The target is the protein component of bacterial ribonuclease P.

Target sequence: MAKLWKRIPGSVYKRVFDNSKAYHGTFIVVFVSPALTHVVGFTASRKVGESVERNYARRLMKEAFRSVSPSLMPDFAYVLVARKPIVASSVEDVRHELARLTAQYRQQ

Starting minibinder sequence: MKKIKLTPAQKKLMKEFEKIYMKNFKDLMKVLYKHANDTDGDLPPNSETGHKALDLLQDGFDLMDPIEANEVTEQDIKEIKELIKKTRKFLKEQ

Folding the sequences together gives this model.
């Protein structure tokens, strides 16, 4: 069972983003930073598409994150940003990429 | 014909872009966070300022593709210069 994700508190968001690393993929970009609790965000710009495409992108990222999150280190903040190619992708495509991108930081 | 041999000045520009890429992303994400709804982990922009911050982020992501592939064109160089200037101006206004 994954912990419930929460919004990054306003009082700490500066510190989280100041200490983040970005991992750049075809479908998504993932910002990863140490945090005191599990926090995650999902966003898609209007360049990804209209409301329907953006909602789909966020849904794909949420499902992919749910699948990968059991293997993620605790007490990190994750922000997933959709890129335009995600519109033509699947949950499996995004899950595979998310797993690959997050594996890069586990070496520490 | 699409990709070019980079001059020393262009190589310096690429290194400068890569260096400020992470700083600009962090600053743009902070702006987005202030201008997005907090809906169950979603961060949809709630203002033109939030939309613009996310648009500039996307422009940066798109320019990183040719840089990482070592397939930079003259148009990419022009767009990198414009993005650096536009992002700097936007952040100064925040």
């Amino acid at each position: 069972m994954a912990k419930l994700w929460k919004r990054i508190p306003g009082s700490v968001y500066k510190r989280v983003f100041d200490n983040s690393k970005a991992y750049h993929g075809t479908f998504i970009v993932v910002f990863v930073s140490p945090a005191l609790t599990h926090v995650v965000g999902f966003t898609a710009s209007r360049k990804v598409g209209e409301s329907v495409e953006r909602n789909y992108a966020r849904r794909l990222m949420k499902e992919a994150f749910r699948s990968v999150s059991p293997s993620l280190m605790p007490d990190f903040a994750y922000v997933l940003v959709a890129r335009k190619p995600i519109v033509a992708s699947s949950v499996e495509d995004v899950r595979h990429e998310l797993a690959r991108l997050t594996a890069q930081y586990r070496q520490q | 014909m699409k990709k070019i041999k980079l001059t020393p000045a262009q190589k310096k520009l690429m290194k400068e872009f890569e260096k400020i890429y992470m700083k600009n992303f962090k600053d743009l994400m902070k702006v987005l966070y202030k201008h997005a709804n907090d809906t169950d982990g979603d961060l949809p922009p709630n203002s033109e300022t939030g939309h613009k911050a996310l648009d500039l982020l996307q422009d940066g992501f798109d320019l990183m593709d040719p840089i990482e592939a070592n397939e930079v064109t003259e148009q990419d160089i022009k767009e990198i210069k414009e993005l650096i200037k536009k992002t700097r101006k936007f952040l100064k206004e925040q």

Every structure and binding outcome described here comes from computational prediction, not measurement.

## Step 1: Positions 48 and 64

With E48D+M64H, recognition of the target is predicted to deteriorate. In the binder's second helix, the shorter D48 keeps the salt bridge to target R46, while H64 rests against target H24, which methionine only grazed. Binder F61 and E68 lose their hydrogen bonds to H24 and binder Y21 gains one. That rearrangement may be the cost, though neither swap is tested alone.

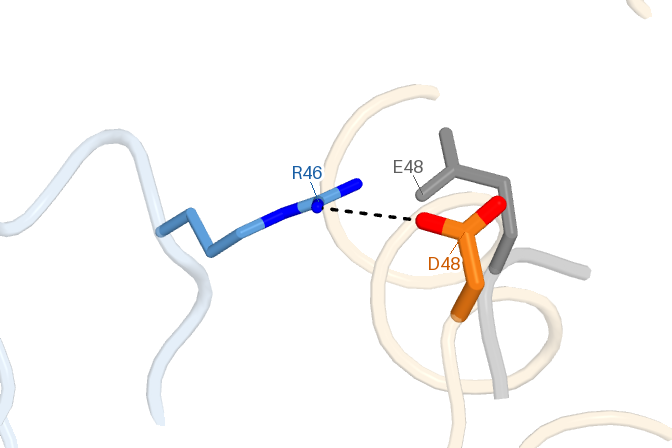
E48D beside target R46, with the old side chain gray, the new one orange and the target blue. Dashes in these pictures mark polar contacts in a single prediction; the text goes by what most predictions agree on, which may be fewer bonds.

## Step 2: Positions 38 and 41

Against the parent sequence, the D38Y+G41L variant wins on predicted affinity by a wide margin. On the binder's first strand, Y38 gives up aspartate's salt bridge to target R7, but lies against R7 and I8 and hydrogen-bonds to the target backbone at I8 and V40. In the adjoining loop, L41 keeps glycine's backbone bond to target F42 and adds packing against K6, R7, V40 and F42. Together they probably bury surface that was left open. Both swaps are carried forward.

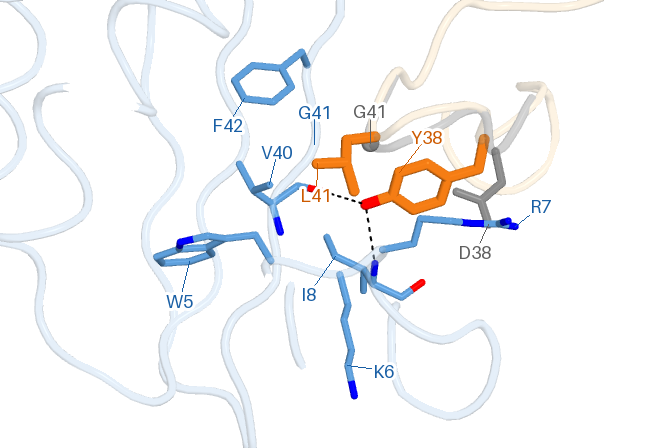
D38Y+G41L with target K6, R7, I8, V40 and F42.

## Step 3: Positions 33 and 54

Y33A+L54I greatly weakens predicted binding. From the binder's first helix, Y33 hydrogen-bonds to the backbone of target I8 and G10 and also covers Y13 and F17, whereas alanine reaches only Y13. In the second helix, I54 retains leucine's contacts with target T43, A44 and S45 and adds V81. The missing tyrosine looks the likelier cause, but is not isolated.

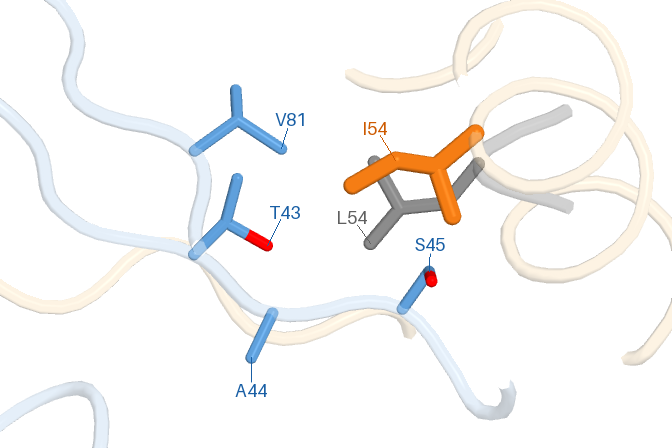
L54I with target T43, A44, S45 and V81.

## Step 4: Positions 33 and 38

The binder receives Y33L+Y38A, and the predicted outcome is a decline in binding. L33 still meets target Y13 and F17, but has no hydroxyl to offer the backbone of I8 and G10. A38 merely brushes target R7. Each tyrosine seems useful because it combines a broad ring with a polar tip, which neither replacement can supply.

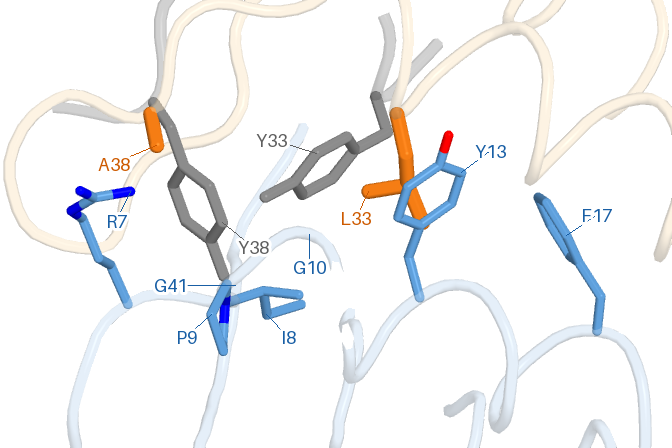
Y33L+Y38A with target R7, I8, G10, Y13 and F17.

## Step 5: Positions 43 and 58

Should L43I+Q58W be made, recognition is expected to deteriorate sharply. In the parent sequence, the backbone of L43, on the second strand, bonds to target F42 and T43, and Q58 in the second helix touches target S45. The variant cannot be placed reliably, so its contacts are unknown. Isoleucine's branching may disturb the strand's fit, or tryptophan may be too bulky.

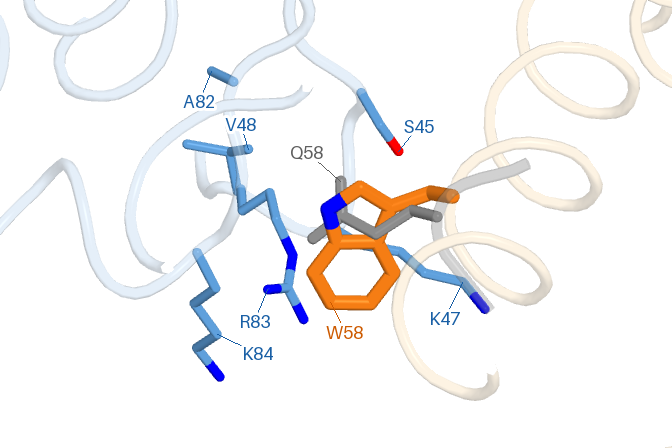
Q58W near target S45, K47 and R83.

## Step 6: Positions 38 and 41

Against the parent sequence, Y38Q+L41G loses on modelled affinity. Binder Q38 preserves much of tyrosine's contact with target R7 and I8, but not its bond to the V40 backbone. Binder G41 still pairs with target F42, without leucine's packing on K6, R7, V40 and F42. Backbone pairing apparently works better with side-chain burial around it.

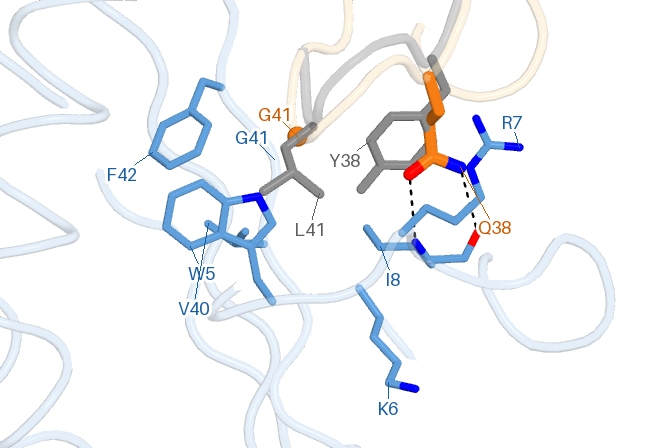
Y38Q+L41G with target K6, R7, I8, V40 and F42.

## Step 7: Along the second helix

D55S+L57P+F61M+D65I severely weakens computed binding, and no dependable complex emerges. In the parent sequence, D55 and D65 form salt bridges with target R46 and R83 respectively, L57 touches target F31, and F61 sits among target H24, V29, F31 and R83. The swaps remove complementary charges and an aromatic ring while putting proline inside a helix. Any of these could contribute.

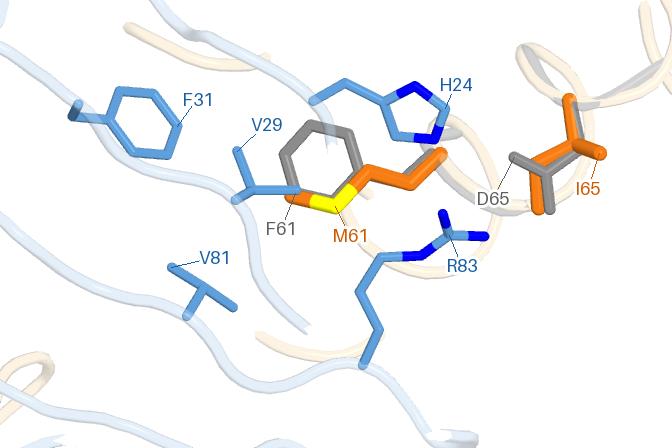
F61M+D65I, overlaid on the parent's pose, with target H24, V29, F31, V81 and R83.

## Step 8: Positions 38, 41, 51 and 57

The change is Y38S+L41G+H51E+L57F, and the modelled result is a steep decline in binding. Binder S38 touches only target R7, and binder G41 keeps only its backbone bond to F42. In the second helix, E51 gains a salt bridge to target R54, and F57 extends from target F31 to V29 and V81. These additions do not rescue the variant, perhaps because so much packing is lost at binder positions 38 and 41.

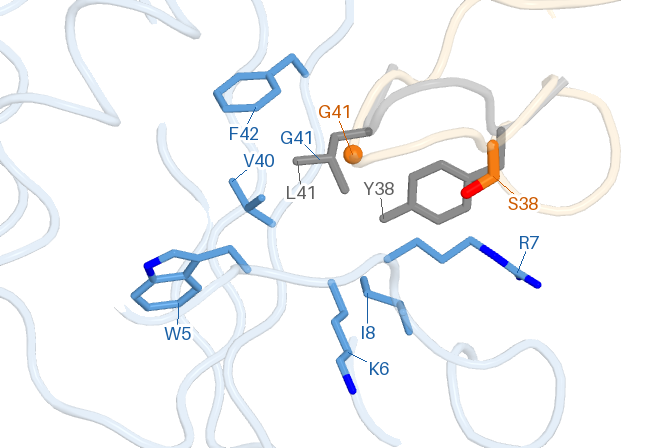
Y38S+L41G with target K6, R7, I8, V40 and F42.

## Step 9: Positions 43 and 48

With L43Q+E48W, predicted recognition deteriorates greatly. The swaps put a polar side chain on the strand that pairs with target F42 and remove an acid that bridges to target R46. Both are plausible liabilities, but the variant's placement is too uncertain to show what happens to either contact.

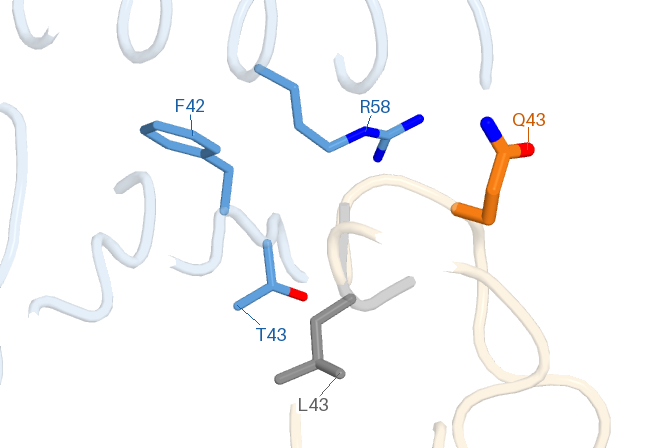
L43Q, overlaid on the parent's pose, with target F42, T43 and R58.

## Step 10: Positions 32, 34, 54 and 55

The L32Q+K34I+L54Y+D55R variant loses heavily to the parent sequence on predicted affinity, and has no trustworthy binding geometry. Beforehand, binder L32 touches target T43, K34 touches target Y13, L54 lies along target T43 to S45, and D55 pairs with target R46. Arginine at 55 would face the positive R46 and K47, and tyrosine may crowd leucine's site, though both explanations are inferences.

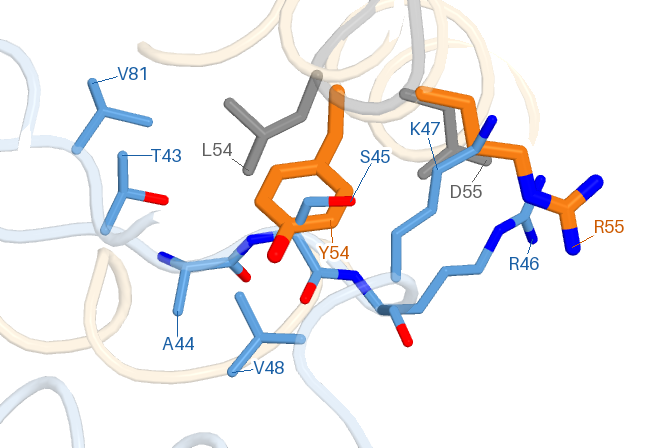
L54Y+D55R, overlaid on the parent's pose, with target T43 through V48 and V81.

## Step 11: Positions 30 and 43

K30I+L43Q greatly weakens modelled binding. In the first helix, I30 stays against target K14 and F17 but loses lysine's contact with Y13 and salt bridge to D18. Binder Q43 makes no lasting contact, so the backbone bonds to target F42 and T43 disappear. This suggests that a side chain can matter by holding its strand in position, although the lost salt bridge may count too.

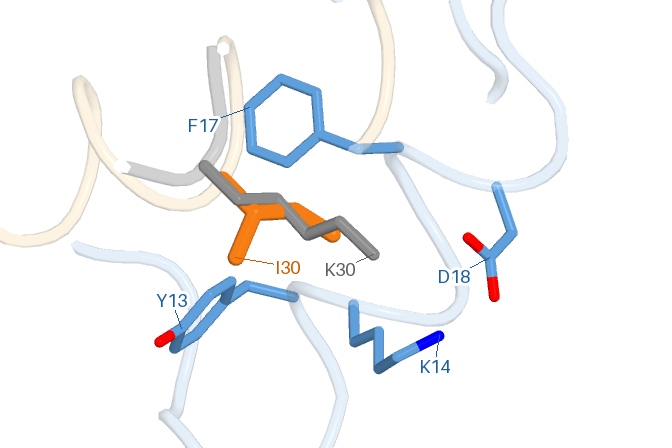
K30I with target Y13, K14, F17 and D18.

## Step 12: Positions 25, 38, 54 and 61

The binder takes F25W+Y38Q+L54Y+F61S, and predicted binding falls a long way. No reliable arrangement is found. Larger rings replace binder F25, beside target A22 and F31, and binder L54, beside target T43 to S45. Meanwhile, the rings facing target I8 and V29 are removed. Crowding and lost packing are both possible. L54Y also features in step 10, but never alone.

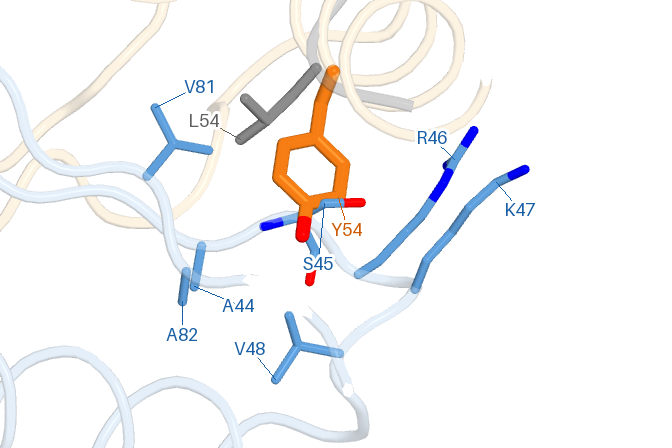
L54Y, overlaid on the parent's pose, with target A44 through V48, V81 and A82.

## Step 13: Positions 44 and 58

Should P44I+Q58A be made, recognition is expected to improve. On the second strand, proline hardly reaches target T43, whereas I44 leans on target R58, whose long side chain offers nonpolar surface. Binder A58 touches target K47 where glutamine touched S45, and binder D55 loses its hydrogen bond to S45. New packing, a more regular strand or alanine's preference for helices could explain the gain. Both swaps join the parent sequence.

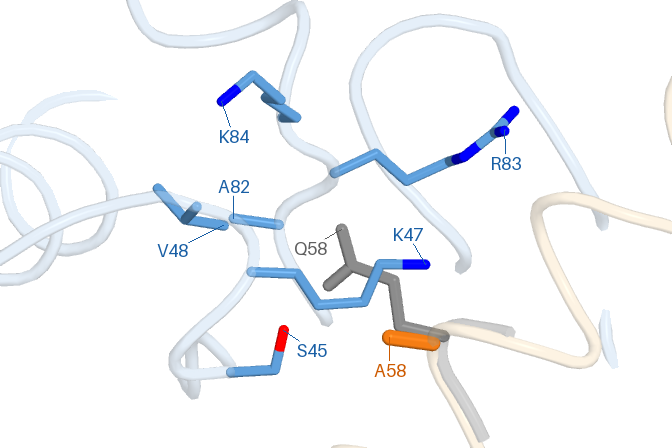
Q58A near target S45, K47 and R83.

## Step 14: Positions 25, 26, 62 and 68

Against the parent sequence, F25N+K26R+D62I+E68L wins on computed affinity. In the first helix, N25 keeps contact with target F31 but not A22, and R26 stays on target F17 and D18 while its hydrogen bond moves from the backbone of D18 to that of S20. In the second helix, I62 forfeits salt bridges to target K47 and R83. Binder L68 packs against target H24 in place of a hydrogen bond, and binder Y21 now both touches and bonds to that histidine.

Better enclosure of H24 may outweigh the losses, but the contacts do not settle which swap helps. All four are carried forward.

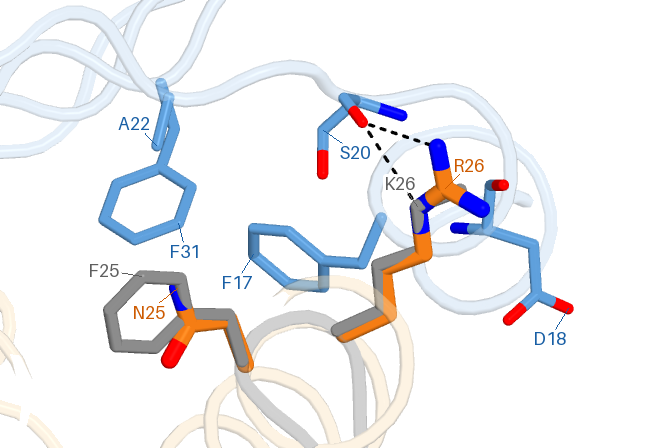
F25N+K26R with target F17, D18, S20, A22 and F31.

## Step 15: Positions 22 and 58

M22E+A58S leaves predicted binding essentially unchanged. Binder position 22, in the first helix, has no persistent target contact as either residue. S58 keeps alanine's contact with target K47 and adds a hydrogen bond to S45, which may do little more than replace one to water. The parent sequence is retained.

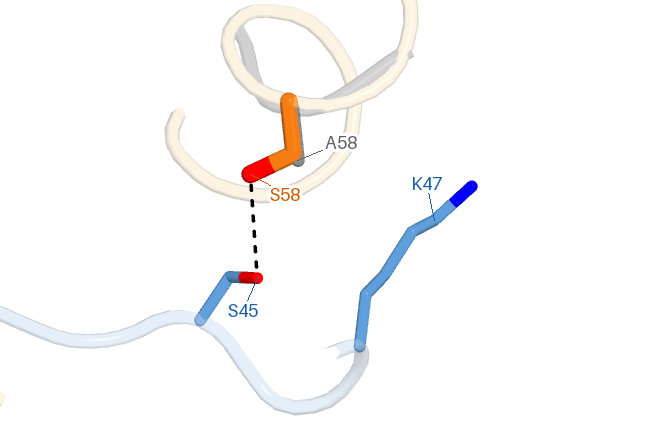
A58S with target S45 and K47.

## Step 16: Positions 26, 34, 41 and 61

The swaps are R26H+K34Y+L41D+F61Y, and the computed outcome is a large decline in binding. H26 loses the bond to target S20, and Y34 leaves target Y13 to skim R7. D41 keeps its backbone pairing but loses target K6 and R7, and sets a charge against the nonpolar V40 and F42. Y61 gains a bond to the backbone of target A82 but loses contact with F31. Added polarity at hydrophobic sites may be part of the penalty.

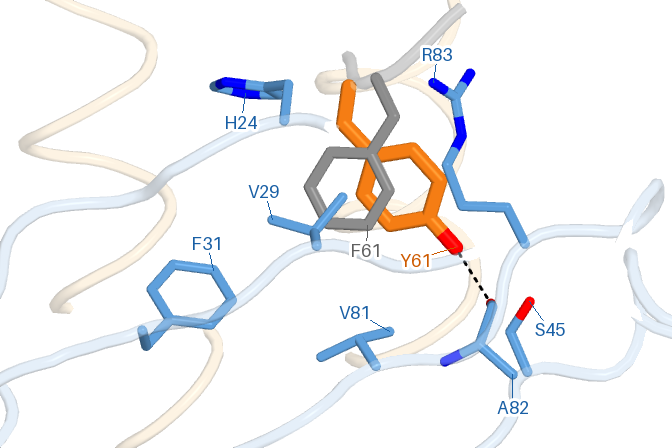
F61Y with target V29, F31, V81, A82 and R83.

## Step 17: Positions 44 and 62

With I44L+I62V, recognition is predicted to continue much as before. Binder L44 lies against target R58 as isoleucine does, and position 62 stays at the fringe of target R83. Both sites appear to tolerate a similar aliphatic residue. Neither swap is kept.

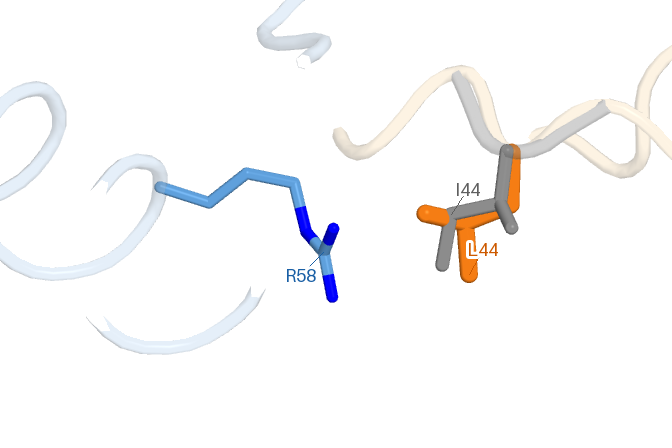
I44L beside target R58.

## Step 18: Positions 41 and 57

Against the parent sequence, L41Y+L57F loses by a wide margin on predicted affinity. Binder Y41 keeps the pairing with target F42 and trades contact with R7 for packing and a hydrogen bond at W5. Binder F57 meets target F17, F31 and V81, where leucine scarcely reached F31. Elsewhere, binder Y21 and N25 lose their packing on target H24 and F31. The larger rings may displace the first helix, but the contacts do not clearly explain so large a drop.

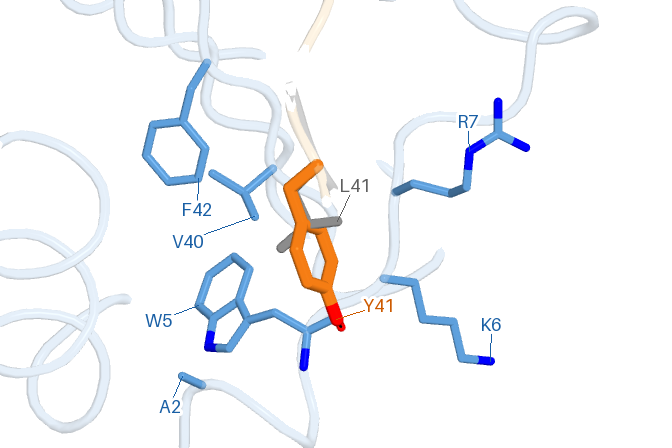
L41Y with target W5, K6, R7, V40 and F42.

## What the target wants from a binder

The best design in the series comes from step 14 and is predicted to bind far better than the start. It carries D38Y+G41L, P44I+Q58A and F25N+K26R+D62I+E68L.

Final sequence: MKKIKLTPAQKKLMKEFEKIYMKNNRDLMKVLYKHANYTDLDLIPNSETGHKALDLLADGFILMDPILANEVTEQDIKEIKELIKKTRKFLKEQ

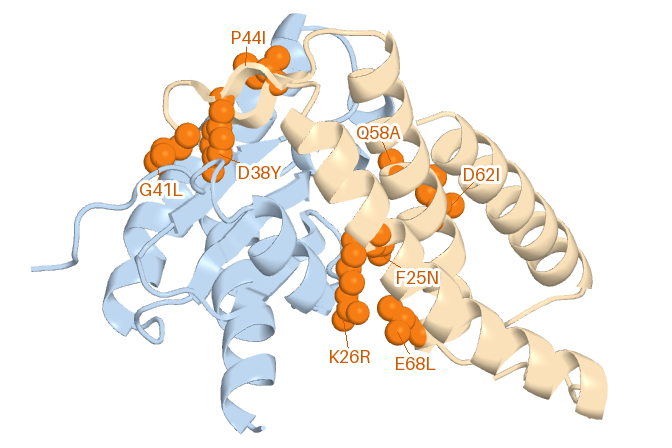
The final complex, with the target pale blue, the binder pale orange and side chains that differ from the start as orange spheres.

The predictions favor a binder that pairs its backbone with target F42 through positions 41 and 43, with leucine at both. Beside that pairing, they favor tyrosines at 33 and 38, which cover the target's R7 to G10 loop and bond to its backbone, and isoleucine or leucine at 44 against target R58.

Along the helices, the preferred design places nonpolar M29 and F61 on the patch around target F31, L54 along target T43 to S45, and Y21 and L68 around target H24. A small residue suffices at binder 58. Charges follow the local surface: binder R26 and K30 sit by target D18, while binder D42 meets target R58 and K62, E48 and D55 meet R46, D59 meets K47, and D65 meets R83. Binder positions 22 and 62 appear more permissive.

The predictions disfavor variants that strip the tyrosines, put glycine, aspartate or tyrosine at 41, replace L43 or F61, place aromatic rings at 54, 57 or 58, or bring proline or a reversed D55 charge into the second helix. Because every swap is tested alongside others, these preferences are firmer for combinations than for single residues.